# Reading antibody changes against ApaG

The target is Protein ApaG from Vibrio atlanticus: MDISTPCIKCQVHSKYIEEQSEPSKNRYVFAYIITIKNLSKTTVQLMSRSWLITDSNGKQLTIEGDGVVGQQPVIEANDEYTYTSGTVIETPVGVMQGHYVMTDHKGIDFITEVDPFRLAIPNILN

The starting antibody Fv, numbered sequentially along each chain (H: heavy, L: light; target residues have no prefix), is: VH: QVQLVQSGAEVKKPGASVKVSCKASGYTFISYAIHWVRQAPGQGLEWMGYILPGSGKTKYNEKFKGKATMTSDTSASTAYMELSSLRSDDTAVYYCARNQDYSASLLYWGQGTTVTVSS VL: DIVMTQSPSTLSASVGDRVTITCKASQSIINLVAWYQQKPGKAPKLLISDFGKLQSGVPSRFSGSGSGTEFTLTISSLQPDDFATYFCQQNYNSVSTFGQGTKLEIK

Structure prediction before any mutation:
């Protein structure tokens, strides 16, 4: 029987926050809503996060920390966890990517990658 | 229902230490940070830091680094905050608090523990 | 650390007034700002969380807004039960900070 790494799926929805942005000062504020789905048969726990944010000028910001929004959520089998956070970039378009460090039910750490997702103001064409 | 119950009031002399407890119930203890917040008499709220019981990791406000030590006992679902080398200006109410789901905002609060430091 | 400077320190107002309490952040942040009400001898009560979200059971006369460096709590029609001290808190980064507080006195 082949026992693989827990199957975790991350869905990301980003939103431009116009009311907090100042394009004239190169301030573009985005919220991102992340849903972490535990598609495996066993409980996992989110331990830490690592983000790389790249703007259109190639400027990069790295963010690392324990947990998310003050939590290290325990996510039961076939359950999910959703949280919202945000960031500021200096261009109207950027890319965010990274990973979570998770722990399985045996206490063994594993990486869950988050596919690159776009931070963009409305009406940006390709 | 989420509940945080703190240990009772303490009266201490300068130079002593005190350990305040915060017993949590109604949720998965290792999933959430426990924050500590100080309020000196007649003053505002002051964030001291948090502990993540799942990992034992802590984050301190620099003002309290070396003064406060935050620990937890996962088998007892209890967080602790110890103040060392007490001075009279450590007299305050000390709260533990837990953030709400999906946000770092502090929804659940303990009743507060009054620590009085006097000769 | 991000300093939250809250004003005014004390606010006197009459029942039915619209009141506004302001917190100014020492740097531009997004509205991950919480607002709390505290009555004497009691723990703080969360009123408003991220992006101005009203907490369950909190009257709709309370609202939070703001962007950049300025964030506000508004009470649209002051009631006697609103006599309390109010605090803002930023949760933008891992080192959280509170404003100094605003004592709301009815008169």
């Amino acid at each position: 029987m082949d026992i693989s790494t827990p199957c975790i799926k991350c869905q990301v929805h980003s939103k431009y926050i116009e009311e907090q942005s100042e394009p004239s000062k190169n301030r573009y504020v985005f919220a991102y809503i992340i849903t972490i789905k535990n598609l495996s048969k066993t409980t996992v726990q989110l331990m830490s996060r690592s983000w790389l944010i790249t703007d259109s000028n190639g400027k990069q910001l790295t963010i690392e920390g324990d947990g998310v929004v003050g939590q290290q959520p325990v996510i039961e089998a076939n359950d999910e966890y959703t949280y919202t956070s945000g960031t500021v970039i200096e261009t109207p378009v950027g890319v965010m990517q990274g990973h979570y460090v998770m722990t399985d039910h045996k206490g063994i750490d594993f990486i869950t990658e988050v596919d690159p997702f776009r931070l963009a103001i409305p009406n940006i064409l390709n | 229902q989420v509940q945080l119950v703190q240990s009772g009031a303490e009266v201490k002399k300068p130079g002593a230490s005190v350990k305040v407890s915060c017993k949590a119930s109604g949720y998965t203890f290792i999933s959430y940070a426990i924050h500590w917040v100080r309020q000196a008499p007649g003053q505002g709220l002051e964030w001291m830091g948090y502990i993540l019981p799942g990992s034992g990791k802590t984050k301190y406000n620099e003002k309290f680094k070396g003064k406060a030590t935050m620990t937890s006992d996962t088998s007892a679902s209890t967080a602790y905050m110890e103040l060392s080398s007490l001075r009279s200006d450590d007299t305050a109410v000390y709260y533990c608090a837990r953030n709400q789901d999906y946000s770092a905002s502090l929804l659940y609060w303990g009743q507060g523990t009054t620590v009085t430091v006097s000769s | 650390d991000i300093v939250m400077t809250q004003s005014p320190s004390t606010l006197s107002a009459s029942v039915g007034d619209r009141v506004t309490i302001t917190c100014k952040a020492s740097q531009s942040i997004i509205n991950l700002v919480a607002w709390y009400q505290q009555k004497p001898g009691k723990a703080p009560k969360l009123l408003i969380s991220d992006f101005g979200k009203l907490q369950s059971g909190v009257p709709s006369r309370f609202s939070g807004s703001g962007s950049g460096t300025e964030f506000t709590l508004t009470i649209s029609s002051l009631q006697p039960d609103d006599f309390a001290t109010y605090f803002c808190q930023q949760n933008y980064n891992s080192v959280s900070t509170f404003g100094q507080g605003t004592k709301l006195e009815i008169k």

Every structure and outcome here comes from prediction, not from laboratory measurement.

## T to L at position H:28, I to W at position L:29

What do larger hydrophobic side chains do in CDR-H1 and CDR-L1? This mutant fares as poorly in silico as the start. Neither settles into a reliable pose, so there are no contacts to compare. The start remains the template, the design on which the next mutant is built.

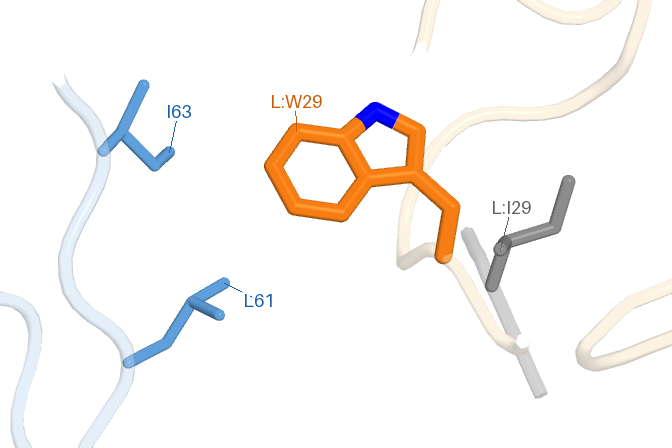
I to W at position L:29 near target L61 and I63, with the old binder laid onto the new pose (old side chain gray, new orange, target blue). These views use one predicted model apiece and draw its polar contacts as dashes; some don't hold up in repeat predictions, and the text doesn't count them.

## N to T at position H:99, I to N at position L:29

How about a threonine in CDR-H3 with a polar residue in CDR-L1? The prediction is equally poor. The antibody's placement stays uncertain, and both changes are dropped.

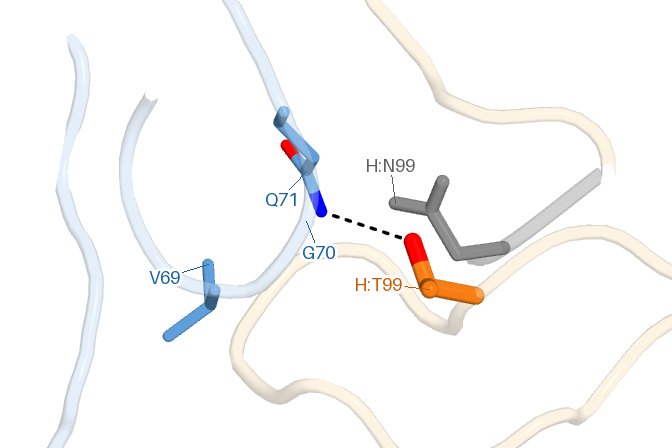
N to T at position H:99, with target V69, G70 and Q71.

## I to F at position H:30

Does an aromatic ring in CDR-H1 make a difference? The modelled interaction is as poor as before. With no dependable pose to interpret, the template stands.

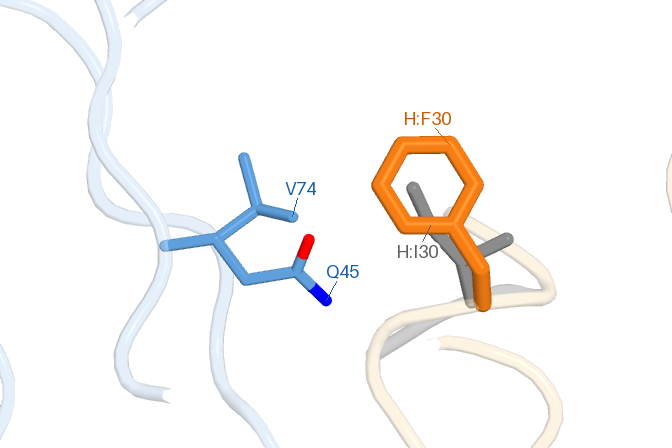
I to F at position H:30, with target Q45 and V74.

## Y to G at position H:102, I to V at position L:30, S to D at position L:94

What happens when two side chains shrink and another gains a charge? The mutant outperforms the template in silico by a wide margin and replaces it.

A defined pose appears. The backbone of H:G102 hydrogen-bonds to target Q71 and to the backbone of T84. L:V30 rests against target V29, G86, T87 and V88, while L:D94 forms a salt bridge with R49. Glycine may allow a close approach that tyrosine obstructs, but the credit cannot be divided among these changes.

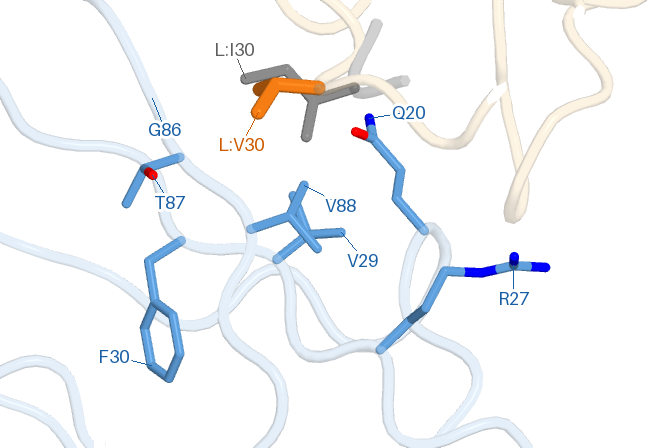
I to V at position L:30, with target V29, G86, T87 and V88.

## S to T at position H:55, V to I at position L:30

What does one extra carbon at each site do? The modelled interaction gets much weaker, and the template is kept.

H:S55 hydrogen-bonds to target Q72, whereas threonine only grazes Q72 and M47. L:I30 keeps target V29 and G86 but loses T87 and V88. The bond between H:G102 and target T84 also disappears, along with some packing by H:L52 and H:A104. Added bulk at either site may shift the whole antibody.

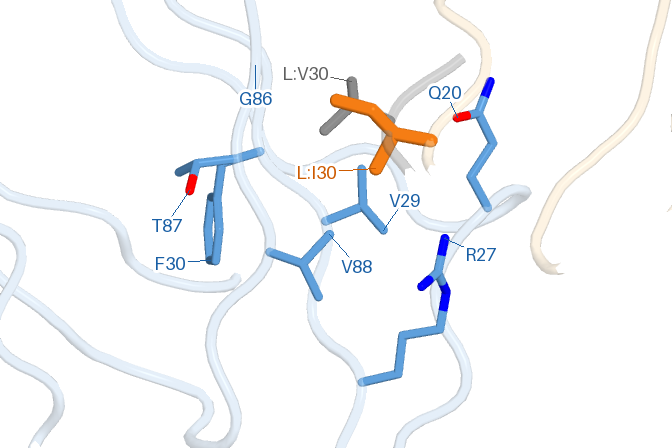
V to I at position L:30, with target V29, G86, T87 and V88.

## V to H at position L:30, N to Q at position L:31

How do larger polar residues fare in CDR-L1? The pair is predicted to be severely damaging and is discarded. In the template, L:V30 meets the target patch around G86 and L:N31 lies against Q20; the mutant has no trustworthy pose. Histidine may be too large for that patch, though glutamine could share the blame.

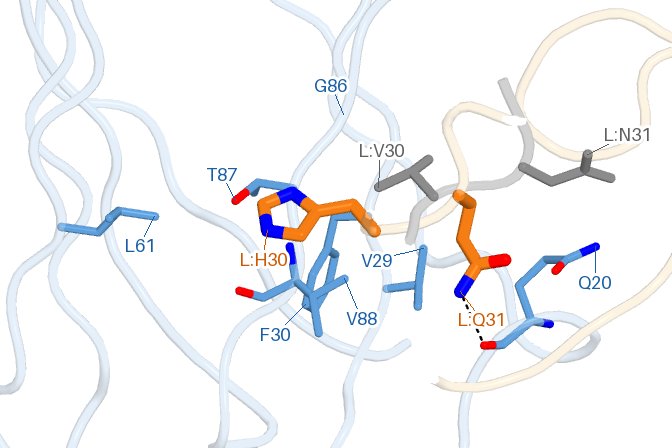
V to H at position L:30 and N to Q at position L:31, with target Q20, V29 and G86 to V88.

## I to T at position H:30, L to N at position H:52

What comes of trading hydrophobic side chains for polar ones? This mutant underperforms in silico, so the template stays.

H:T30 preserves the backbone hydrogen bond to target Q45 but gives up V74. H:N52 gains a hydrogen bond to target D66 and loses leucine's contact with Q71. Other hydrogen bonds come and go, H:T28 leaves V74, and the salt bridge from H:K57 to D66 breaks. The new polar contacts apparently do not repay these losses.

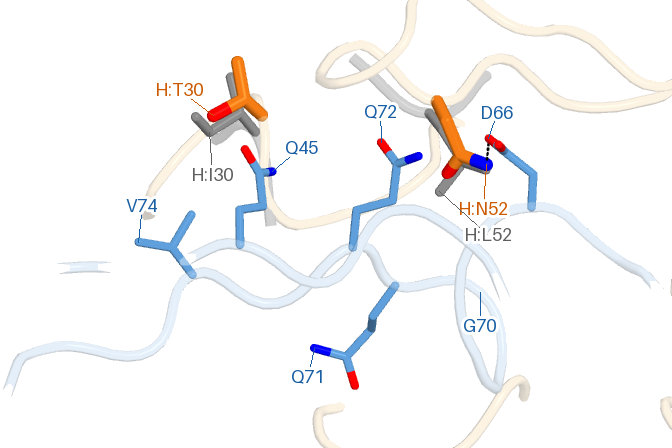
L to N at position H:52 and I to T at position H:30, with target Q45, D66, Q71, Q72 and V74.

## N to T at position H:99, L to G at position H:107

What follows from altering both ends of CDR-H3? The modelled interaction gets slightly stronger, and both changes enter the template.

H:N99 touches target G70 and hydrogen-bonds to the V69 backbone; threonine bonds to Q71 instead. Position H:107 makes no lasting target contact with either residue, so any contribution is probably indirect, perhaps through loop shape.

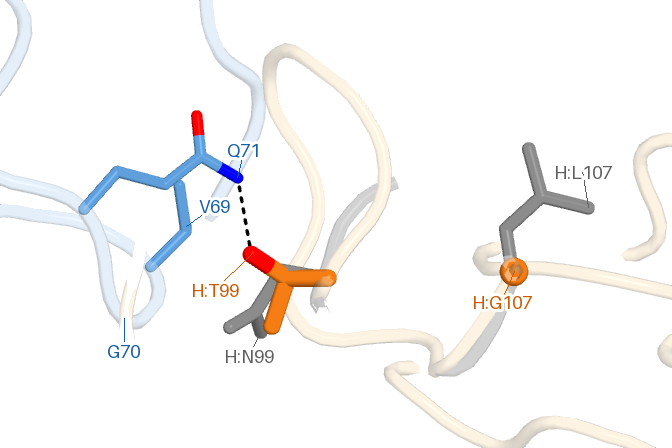
N to T at position H:99 and L to G at position H:107, with target V69, G70 and Q71.

## I to T at position H:30, A to G at position H:33, S to T at position H:55

How do two previously tried threonines behave alongside a new glycine? The combination is predicted to be tolerated, with no clear gain, and is not kept.

Backbone bonds from H:30 to target Q45 and from H:33 to G70 survive, while their packing on V74 and G70 goes. H:T55 again loses the bonds to Q72. New contacts, H:G102 with target Y81 and L:L32 with S85, may compensate. Tolerance of H:T55 here points to L:I30 as the likelier cause of their earlier joint setback.

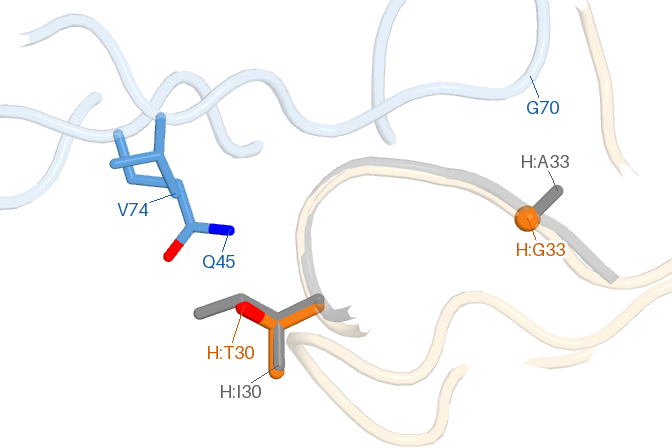
I to T at position H:30 and A to G at position H:33, with target Q45, G70 and V74.

## A to G at position H:33, T to N at position H:99

What if that glycine accompanies a return to asparagine? This pairing is predicted to be slightly advantageous and becomes the template.

H:G33 keeps its backbone bond to target G70 without alanine's packing. H:N99 trades threonine's hydrogen bond for packing against target G70 and Q71, and H:L52 shifts from Q71 to G70. Removing the methyl group may let neighbours settle around this target loop, although neither change is tested alone.

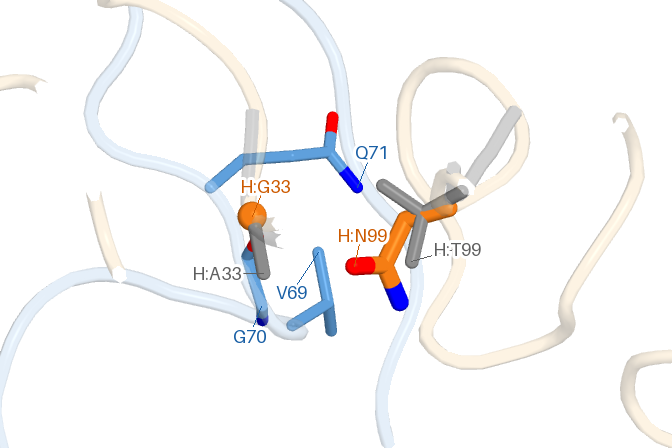
T to N at position H:99 and A to G at position H:33, with target V69, G70 and Q71.

## I to T at position H:30, N to T at position H:99

Do these threonines matter with H:G33 in place? The mutant comes out about level in silico, leaving the template unchanged. H:T99 adds a hydrogen bond to target Q71 but loses G70, H:T30 loses V74, and H:S31 slips off P73. These effects may cancel, or each may be small.

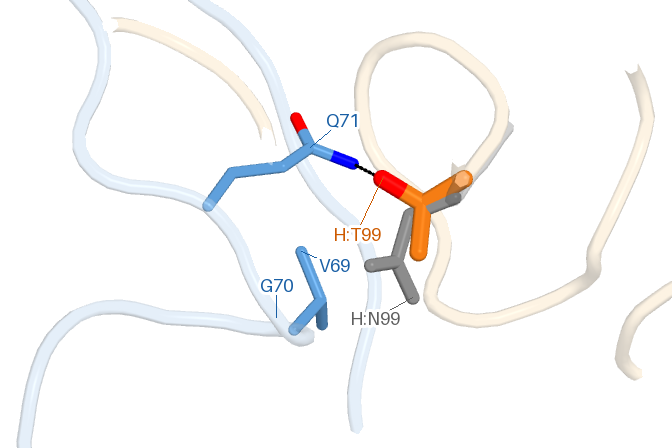
N to T at position H:99, with target V69, G70 and Q71.

## V to S at position L:30

Does this site need a hydrophobic side chain? Serine is predicted to be tolerated, though valine stays in the template.

Serine only brushes target G86 to V88, where valine packs against G86 and T87. Meanwhile, L:N31 reaches target V29 and L:G68 gains a backbone bond with Q20. Together with the isoleucine and histidine mutants, this suggests that small size matters more than hydrophobicity.

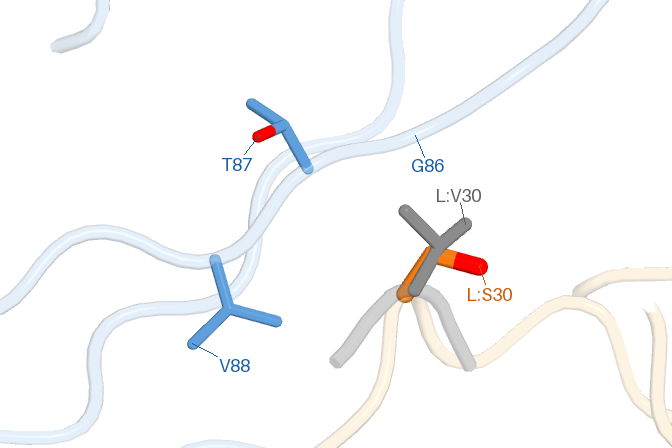
V to S at position L:30, with target G86, T87 and V88.

## D to K at position H:101

What does reversing a charge in CDR-H3 do? The mutant slightly outperforms the template in silico and takes its place.

Aspartate hardly reaches target Q71 and Y81, whereas lysine lies against Y81. Its long aliphatic stem plausibly suits the aromatic ring, so reach may matter as much as charge. The gain comes despite losing the salt bridge between H:K57 and target D66.

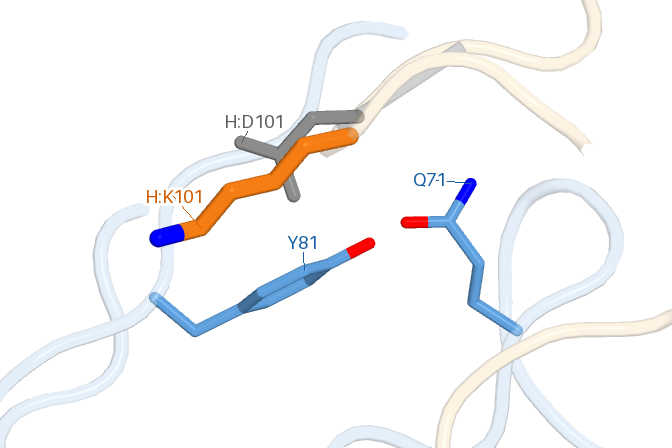
D to K at position H:101, with target Q71 and Y81.

## N to D at position L:31

How does an acid compare with an amide of similar shape? The modelled interaction is essentially unchanged, and asparagine is retained. Both residues touch and hydrogen-bond to target Q20. The H:K57 salt bridge returns and light-chain packing extends to target V88 and S85; the contacts do not explain why no benefit follows.

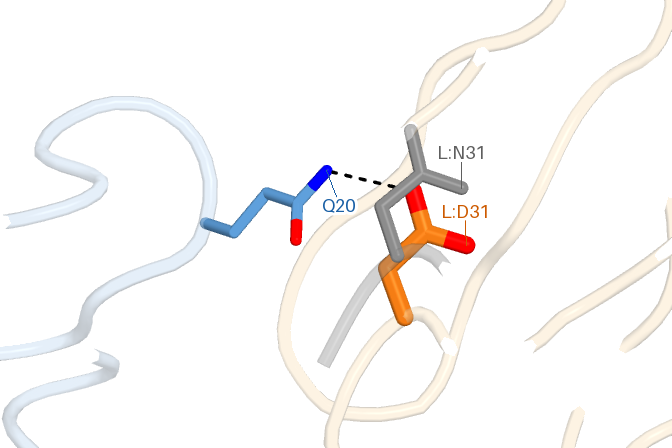
N to D at position L:31, with target Q20.

## What ApaG asks of a binder

The best design overall, far ahead of the start in silico, is: VH: QVQLVQSGAEVKKPGASVKVSCKASGYTFISYGIHWVRQAPGQGLEWMGYILPGSGKTKYNEKFKGKATMTSDTSASTAYMELSSLRSDDTAVYYCARNQKGSASLGYWGQGTTVTVSS VL: DIVMTQSPSTLSASVGDRVTITCKASQSIVNLVAWYQQKPGKAPKLLISDFGKLQSGVPSRFSGSGSGTEFTLTISSLQPDDFATYFCQQNYNDVSTFGQGTKLEIK

It differs from the start by H:G33, H:K101, H:G102, H:G107, L:V30 and L:D94.

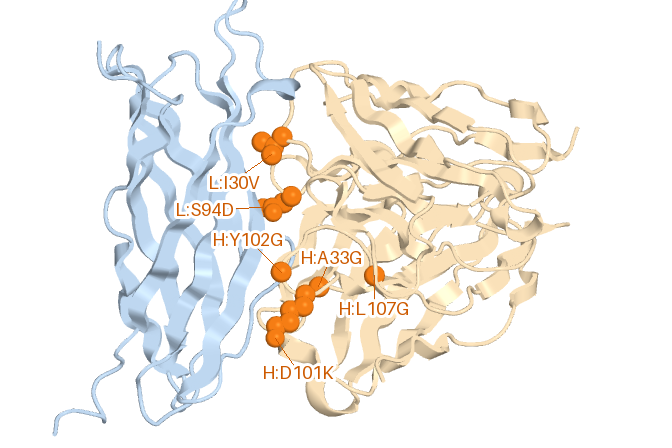
The final complex, with the target pale blue, the binder pale orange and side chains that differ from the start as orange spheres.

The predictions favor close backbone contact with the target's V69 to V74 loop and the strand at T84. H:S31, H:G33, H:Q100, H:G102 and H:S103 supply these hydrogen bonds, with glycine apparently well suited to H:33 and H:102. Around them, the favored design has hydrophobic H:L52 against target D66, G70 and Q72, and a long side chain at H:101 reaching Y81. Threonine appears acceptable at H:30, H:55 and H:99 in some combinations.

On the light chain, the predictions favor a small residue at L:30 facing target G86 and T87, asparagine or aspartate at L:31 beside Q20, and an acid at L:94 opposite R49, though that acid is never tested alone. They argue against bulk at L:30 and, more tentatively, against tyrosine at H:102 or trading the packing of H:L52 for a hydrogen bond.